Client: The target is a rubrerythrin diiron-binding domain-containing protein from Thermotoga.

Target sequence: MSMFSAKELLNIAVRVEKEGEEFYRKIAERFTQPDIKEFFSYMSRQEAEHARTFEKIGEEVGAKEETYLDMEDTEEYLKSFVEGKFFPSPEVMERYLKEKSVEEAIDFSISVEKETIIFYYEILELLKNEKARSLVKGIIEQEKQHVVKLLRIKGMIT

Starting minibinder: MPIADLIMFVRALRAARDIVEEGDRSGSPERRRRARREANQLVKDTLKQIFRENRALQARLFQ

In silico complex, binder last:
């Protein structure tokens, strides 16, 4: 019986982080204020580091971590997850940001960060490997700090 | 596909794990097999719902 492994779920997390890197890079490119550009460029680099960390976690857990999904019967749906986008495409994001203020971009970023934190807590609940759990906990704490920093910057511009 | 769909998916995986573990605790091969069928069906149904909702969302975003 072939089961959807924790490694495959963590590969989805790598994709989420890589798309997050692009998302923050686009925000940094959209706005001209140096402090905003520097902050969102930093956020983009943090997401890239998280992607590398999730790759490492995937290597640590291997195929023996369980999920209870019959791959043969659900391959079409799982393929759509693996190949799907979790963030708007760069073109769609550029159109969206054209009409948005810095504050609106920050609010959207906070919403994305909160959902990401929830998703990673759900992943954490499935993981059994203690080293992997520790790394995911570290990422969750960094994502929480992203929310704090976004709220701080929002307060400075309003 | 929004991150909220990933949350639904992983929650379904957790629920499926609970069903399988309960079946395993029964000590009954029949209950163990039934639990696995139920768990797989739960995840499959969740994925079908996500793809319906995701297509609608993508249509709205690309307008």
């Amino acid at each position: 019986m072939s089961m959807f492994s924790a490694k495959e779920l963590l590969n989805i997390a790598v994709r989420v982080e890589k798309e997050g890197e692009e998302f923050y890079r686009k925000i940094a490119e959209r706005f001209t204020q140096p402090d905003i550009k520097e902050f969102f460029s930093y956020m983009s680099r943090q997401e890239a580091e998280h992607a590398r960390t999730f790759e490492k976690i995937g290597e640590e857990v291997g195929a023996k971590e369980e999920t209870y999904l019959d791959m043969e019967d659900t391959e079409e749906y799982l393929k759509s997850f693996v190949e799907g986008k979790f963030f708007p495409s760069p073109e769609v994001m550029e159109r969206y940001l054209k009409e948005k203020s810095v504050e609106e971009a920050i609010d959207f970023s906070i919403s994305v960060e909160k959902e990401t934190i929830i998703f990673y807590y759900e992943i954490l609940e499935l993981l059994k490997n203690e080293k992997a759990r520790s790394l995911v906990k570290g990422i969750i704490e960094q994502e929480k700090q992203h929310v704090v920093k976004l709220l701080r910057i929002k307060g400075m511009i309003t | 596909m929004p991150i909220a769909d990933l949350i639904m998916f992983v929650r379904a995986l957790r629920a499926a794990r609970d069903i399988v573990e309960e079946g395993d605790r029964s000590g009954s091969p029949e209950r163990r097999r039934r639990a696995r069928r139920e768990a797989n069906q739960l995840v499959k149904d969740t994925l079908k719902q996500i793809f319906r909702e995701n297509r609608a969302l993508q249509a709205r975003l690309f307008q």

Consultant: All structures and binding outcomes here come from computation, not measurement.

Client: What happens with L to V at position 47 of the binder?

Consultant: Predicted binding is about the same, so the starting sequence remains the working design. On the binder's second helix, V47 rests against the target's Y77 and F81 just as leucine does, suggesting that a smaller hydrophobic side chain suffices.

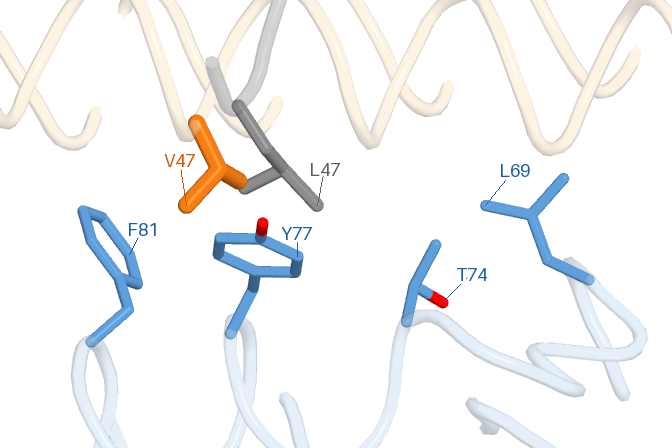
L to V at position 47, with the old side chain gray, the new one orange and target L69, T74, Y77 and F81 blue. These views use one predicted model apiece and draw its polar contacts as dashes; the discussion ignores those that don't recur across predictions.

Client: And A to R at position 4, with L to P at position 61?

Consultant: The pair is predicted to bind more tightly and becomes the working design. On the first helix, A4 only grazes the target's E115, whereas the long, positive R4 forms a salt bridge with it. Neither loop residue at 61 keeps a target contact, but neighboring F62 now settles against target P88, Y96 and F108. Either mutation could be responsible.

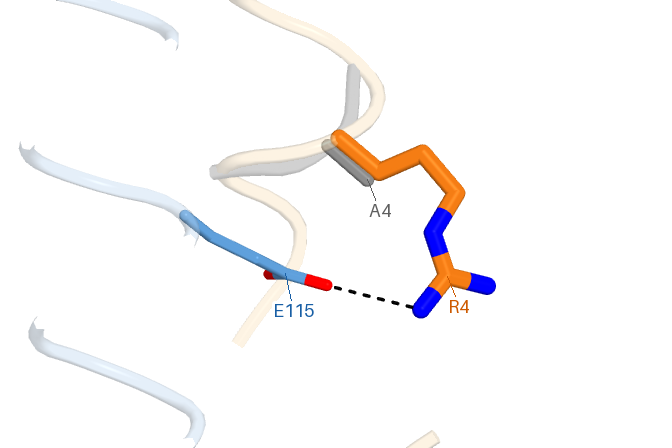
A to R at position 4, beside target E115.

Client: What about K to L at position 44 and F to Y at position 62?

Consultant: The modelled interaction hardly changes, and neither is kept. L44 retains lysine's contact with target T74 and adds Y77, while Y62 loses the phenylalanine's contacts. A gain and a loss may cancel, or both may be minor.

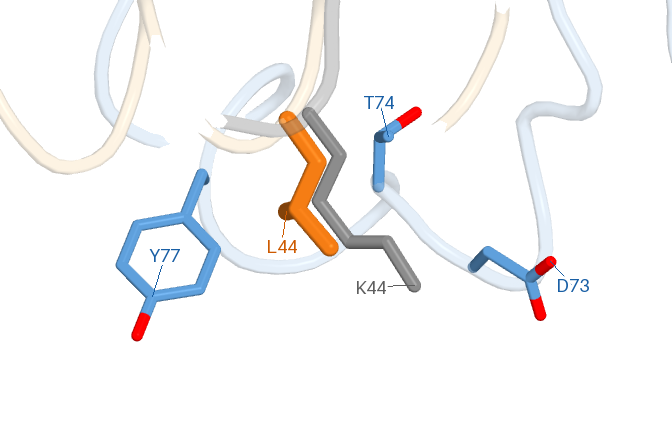
K to L at position 44, near target D73, T74 and Y77.

Client: Suppose we combine R to A at position 11 with L to Y at position 47?

Consultant: This is predicted to bind far more weakly, and both are dropped. No reliable bound arrangement emerges, so the new contacts are unknown. Alanine cannot reproduce R11's salt bridge to target E122, and tyrosine may crowd target Y77 and F81, but the effects cannot be separated.

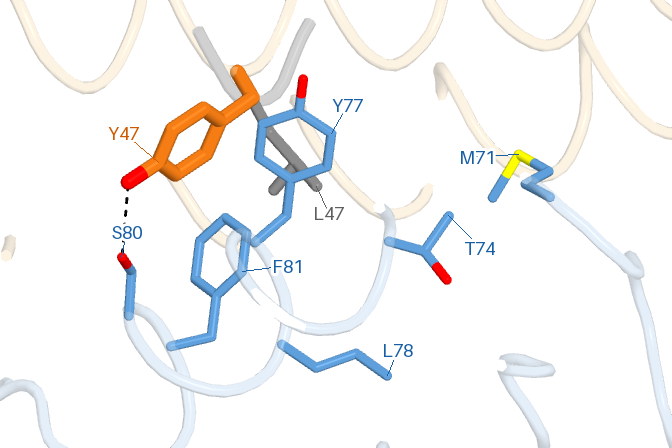
L to Y at position 47, with target residues including Y77, L78 and F81.

Client: How do R to K at position 4 and R to E at position 17 fare?

Consultant: The modelled interaction gets weaker, so both arginines stay. K4 scarcely reaches the target's E115. E17 gives up a hydrogen bond to the target's E125 backbone and contact with L126, instead touching T67 and pairing with K128. That new salt bridge apparently does not cover the losses.

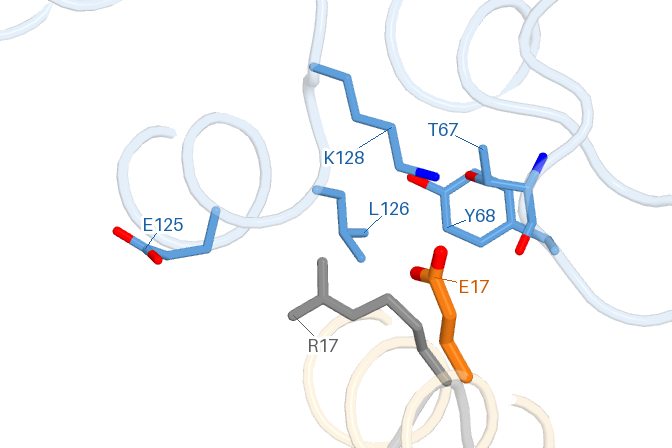
R to E at position 17, among target T67, Y68, E125, L126 and K128.

Client: What of L to F at position 47 plus K to A at position 48?

Consultant: Together they are predicted to bind more weakly and are set aside. F47 adds target L78 to leucine's partners, Y77 and F81, while A48 loses lysine's contact with Y77. Both aromatics at 47 appear in weaker designs, hinting at a poor fit for rings, though each comes with another mutation.

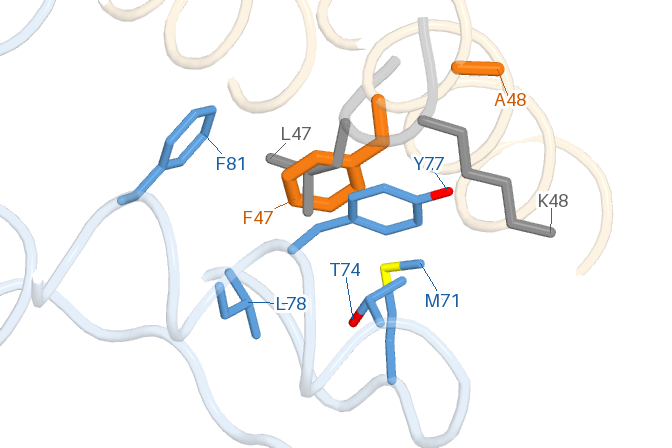
L to F at position 47 and K to A at position 48, near target Y77, L78 and F81.

Client: And V to Y at position 43 alone?

Consultant: That weakens the modelled interaction, so valine stays. From the second helix, V43 touches target L69 and M71, but tyrosine keeps only L69. Despite new contacts elsewhere, a compact side chain seems better suited to this stretch of the target.

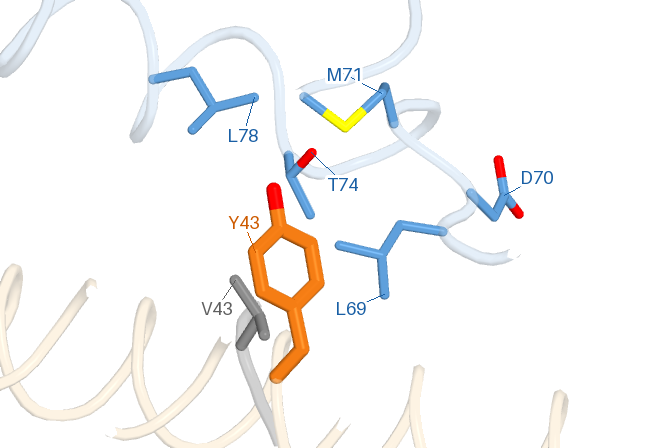
V to Y at position 43, near target L69, D70 and M71.

Client: What does R to S at position 11 do alongside A to V at position 16?

Consultant: The design is predicted to bind more weakly, and neither mutation carries forward. Short, neutral S11 loses the salt bridge to target E122. A16 sits against target L69, whereas the larger valine only brushes Y68 and L69. Both replacements of R11 accompany weaker predictions, suggesting that it matters, though neither isolates it.

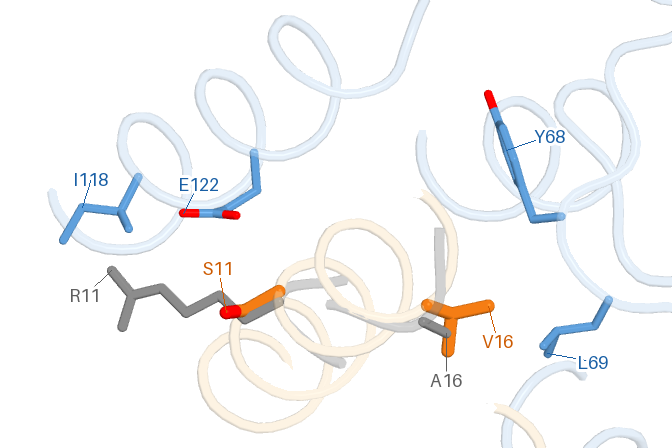
R to S at position 11 and A to V at position 16, with target Y68, L69, I118 and E122.

Client: How about A to G at position 16?

Consultant: The modelled interaction gets stronger, and G16 joins the working design. Glycine gives up alanine's contact with target L69 and hardly meets Y68. However, binder F9 now reaches L69, L13 gains a backbone hydrogen bond to Y68, and R14 pairs with target E125. Removing the methyl group may let the target's loop settle against the first helix.

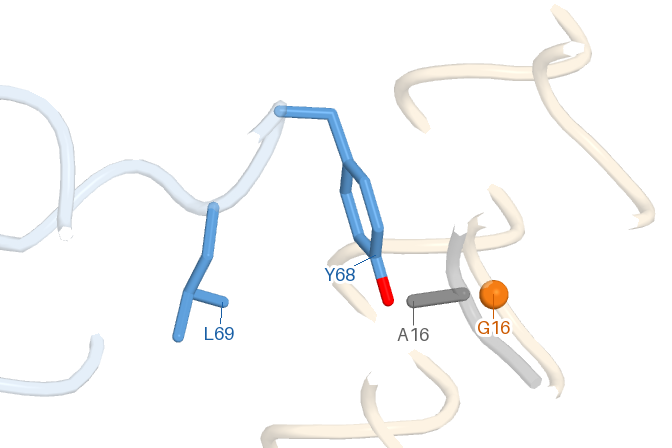
A to G at position 16, beside target Y68 and L69.

Client: What does the step from L to M at position 47 give?

Consultant: Predicted binding holds level, so leucine remains. Both side chains touch target T74, Y77, L78 and F81. Together with valine, this suggests that the patch accepts various nonaromatic hydrophobic residues.

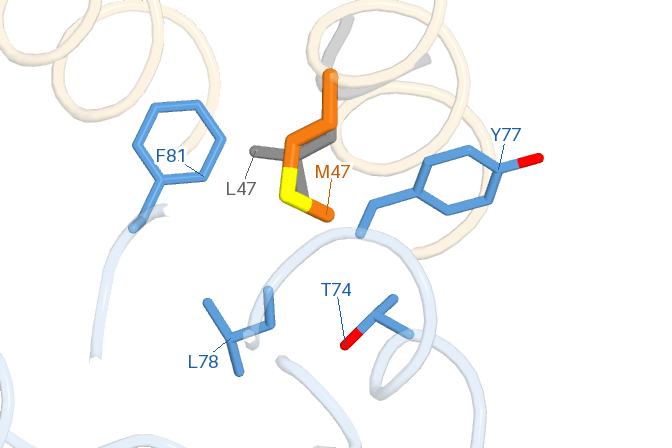
L to M at position 47, against target T74, Y77, L78 and F81.

Client: And I to L at position 3, with F to A at position 62?

Consultant: There is little change in predicted binding, and the working design stands. L3 keeps isoleucine's contact with target E115 and adds V16. A62 loses target P88, M93, Y96 and F108. Those contacts may be dispensable, unless gains elsewhere compensate.

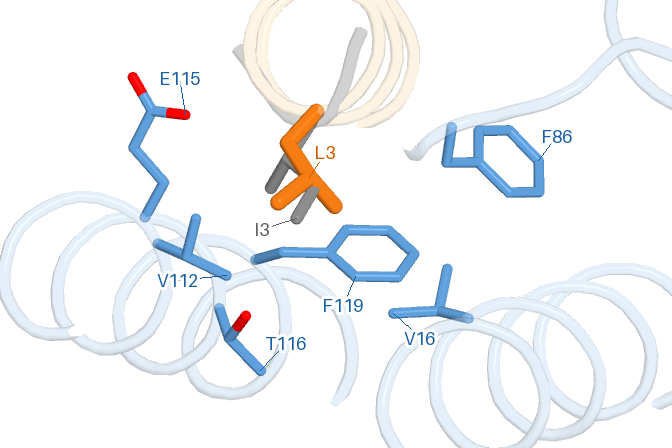
I to L at position 3, with target residues including V16, E115 and F119.

Client: What follows from L to W at position 6 and R to I at position 17?

Consultant: The modelled interaction gets much weaker, and both are discarded. L6 nestles among target I12, F81, F86 and F119. Tryptophan also reaches F4 and V82, while I17 exchanges the hydrogen bond to target E125 for contact with Y68. Meanwhile, binder L13 loses target F4, L126 and its hydrogen bond to Y68. The bulky ring may displace the helix, although I17 could contribute.

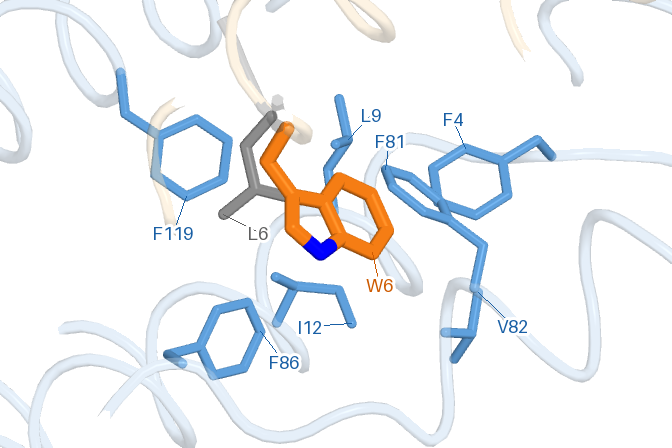
L to W at position 6, surrounded by target residues including I12, F81, F86 and F119.

Client: What about just R to S at position 4?

Consultant: The design is predicted to bind about as well, and R4 stays. Serine loses the salt bridge and only skims target E115. The bridge therefore looks optional, which points toward P61 in the earlier gain and E17 in the earlier loss, without proving either.

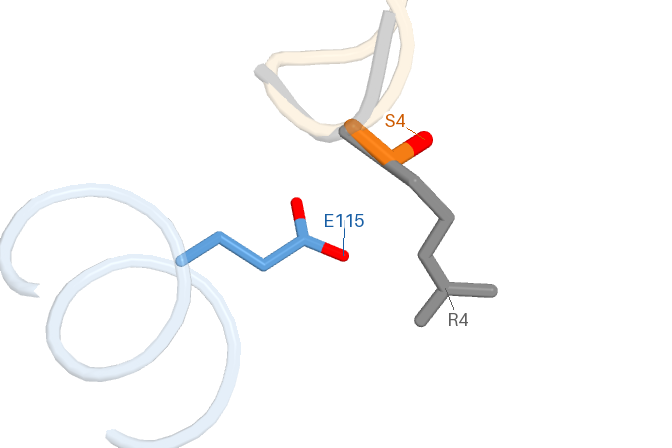
R to S at position 4, beside target E115.

Client: And A to R at position 39?

Consultant: The modelled interaction is essentially unchanged, so alanine is retained. A39 touches target Y68, and arginine adds a hydrogen bond to its backbone plus contact with L69. But binder F9 loses L69 and L13 loses its hydrogen bond to Y68, so this looks like an even trade.

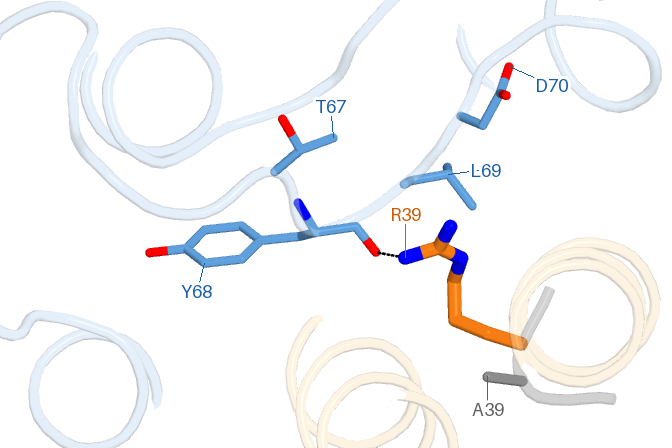
A to R at position 39, along target T67, Y68, L69 and D70.

Client: How does L to G at position 13 do with F to A at position 62?

Consultant: Predicted binding becomes far weaker, and neither is adopted. L13 spans target F4, Y68, L69 and L126, while glycine holds none of them and may also loosen the helix. A62 again sheds its contacts, but it is tolerated in an earlier step, making G13 the likelier cause.

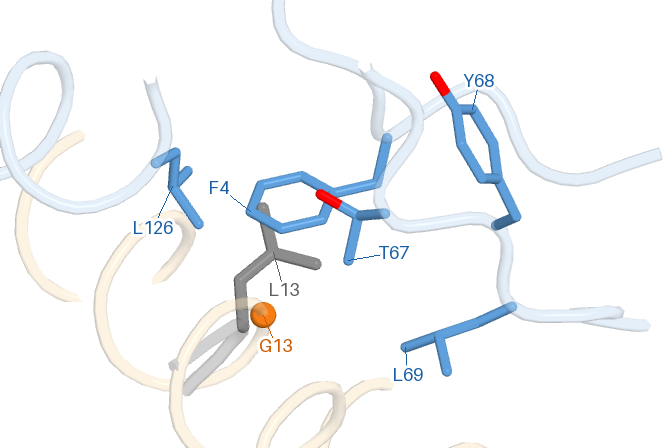
L to G at position 13, with target F4, T67, Y68, L69 and L126.

Client: What about D to F at position 5 and A to Q at position 12?

Consultant: This pair is predicted to bind more tightly and enters the working design. Charged D5 lies against target F81, whereas F5 meets F86, plausibly a better match for this aromatic surface. Q12, like alanine, only grazes target Y68. Binder M1, P2 and I3 gain target V112, F87 and T116 respectively, while R4's salt bridge disappears. The contacts suggest F5 is responsible, but it is not isolated.

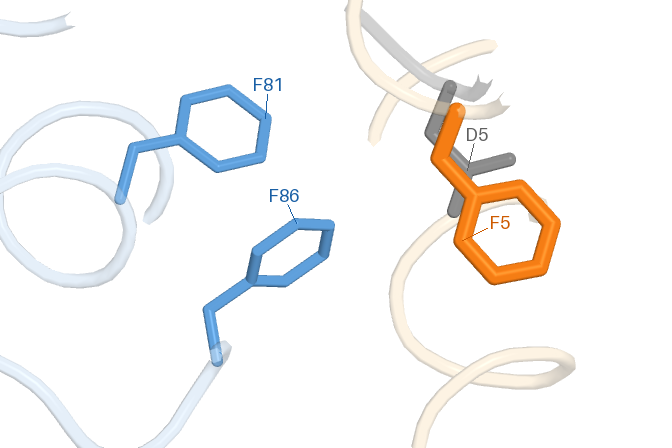
D to F at position 5, near target F81 and F86.

Client: Which design is best overall?

Consultant: The one carrying R4, F5, Q12, G16 and P61. It is predicted to bind far more tightly than the start, with a confidently modelled interface.

Final sequence: MPIRFLIMFVRQLRAGRDIVEEGDRSGSPERRRRARREANQLVKDTLKQIFRENRALQARPFQ

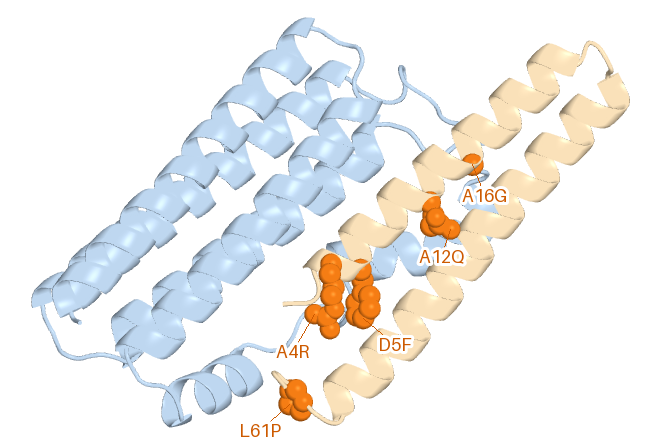
The final complex, with the target pale blue, the binder pale orange and side chains that differ from the start as orange spheres.

Client: So what does this target want from a binder?

Consultant: The predictions favor a hydrophobic face on the first helix, with L6, I7, F9, V10 and L13 covering target residues that include F4, F81, F86, F119 and L126. Alongside it, R11 and R14 supply positive charge to target E122. Glycine at 16 appears to leave room for the target's Y68 and L69.

On the second helix, they favor compact V43 and a nonaromatic hydrophobic residue at 47, with F51 also covering target Y77 and F81. F5 and P61 are worth keeping, though each arrives with a partner, while R4 and F62 seem replaceable.

The predictions argue against tyrosine at 43 and, from paired mutations only, against large rings at 6 or 47, stripping the side chain from 13, and replacing R11 or R17. Extra contacts seem to help only when the existing fit survives.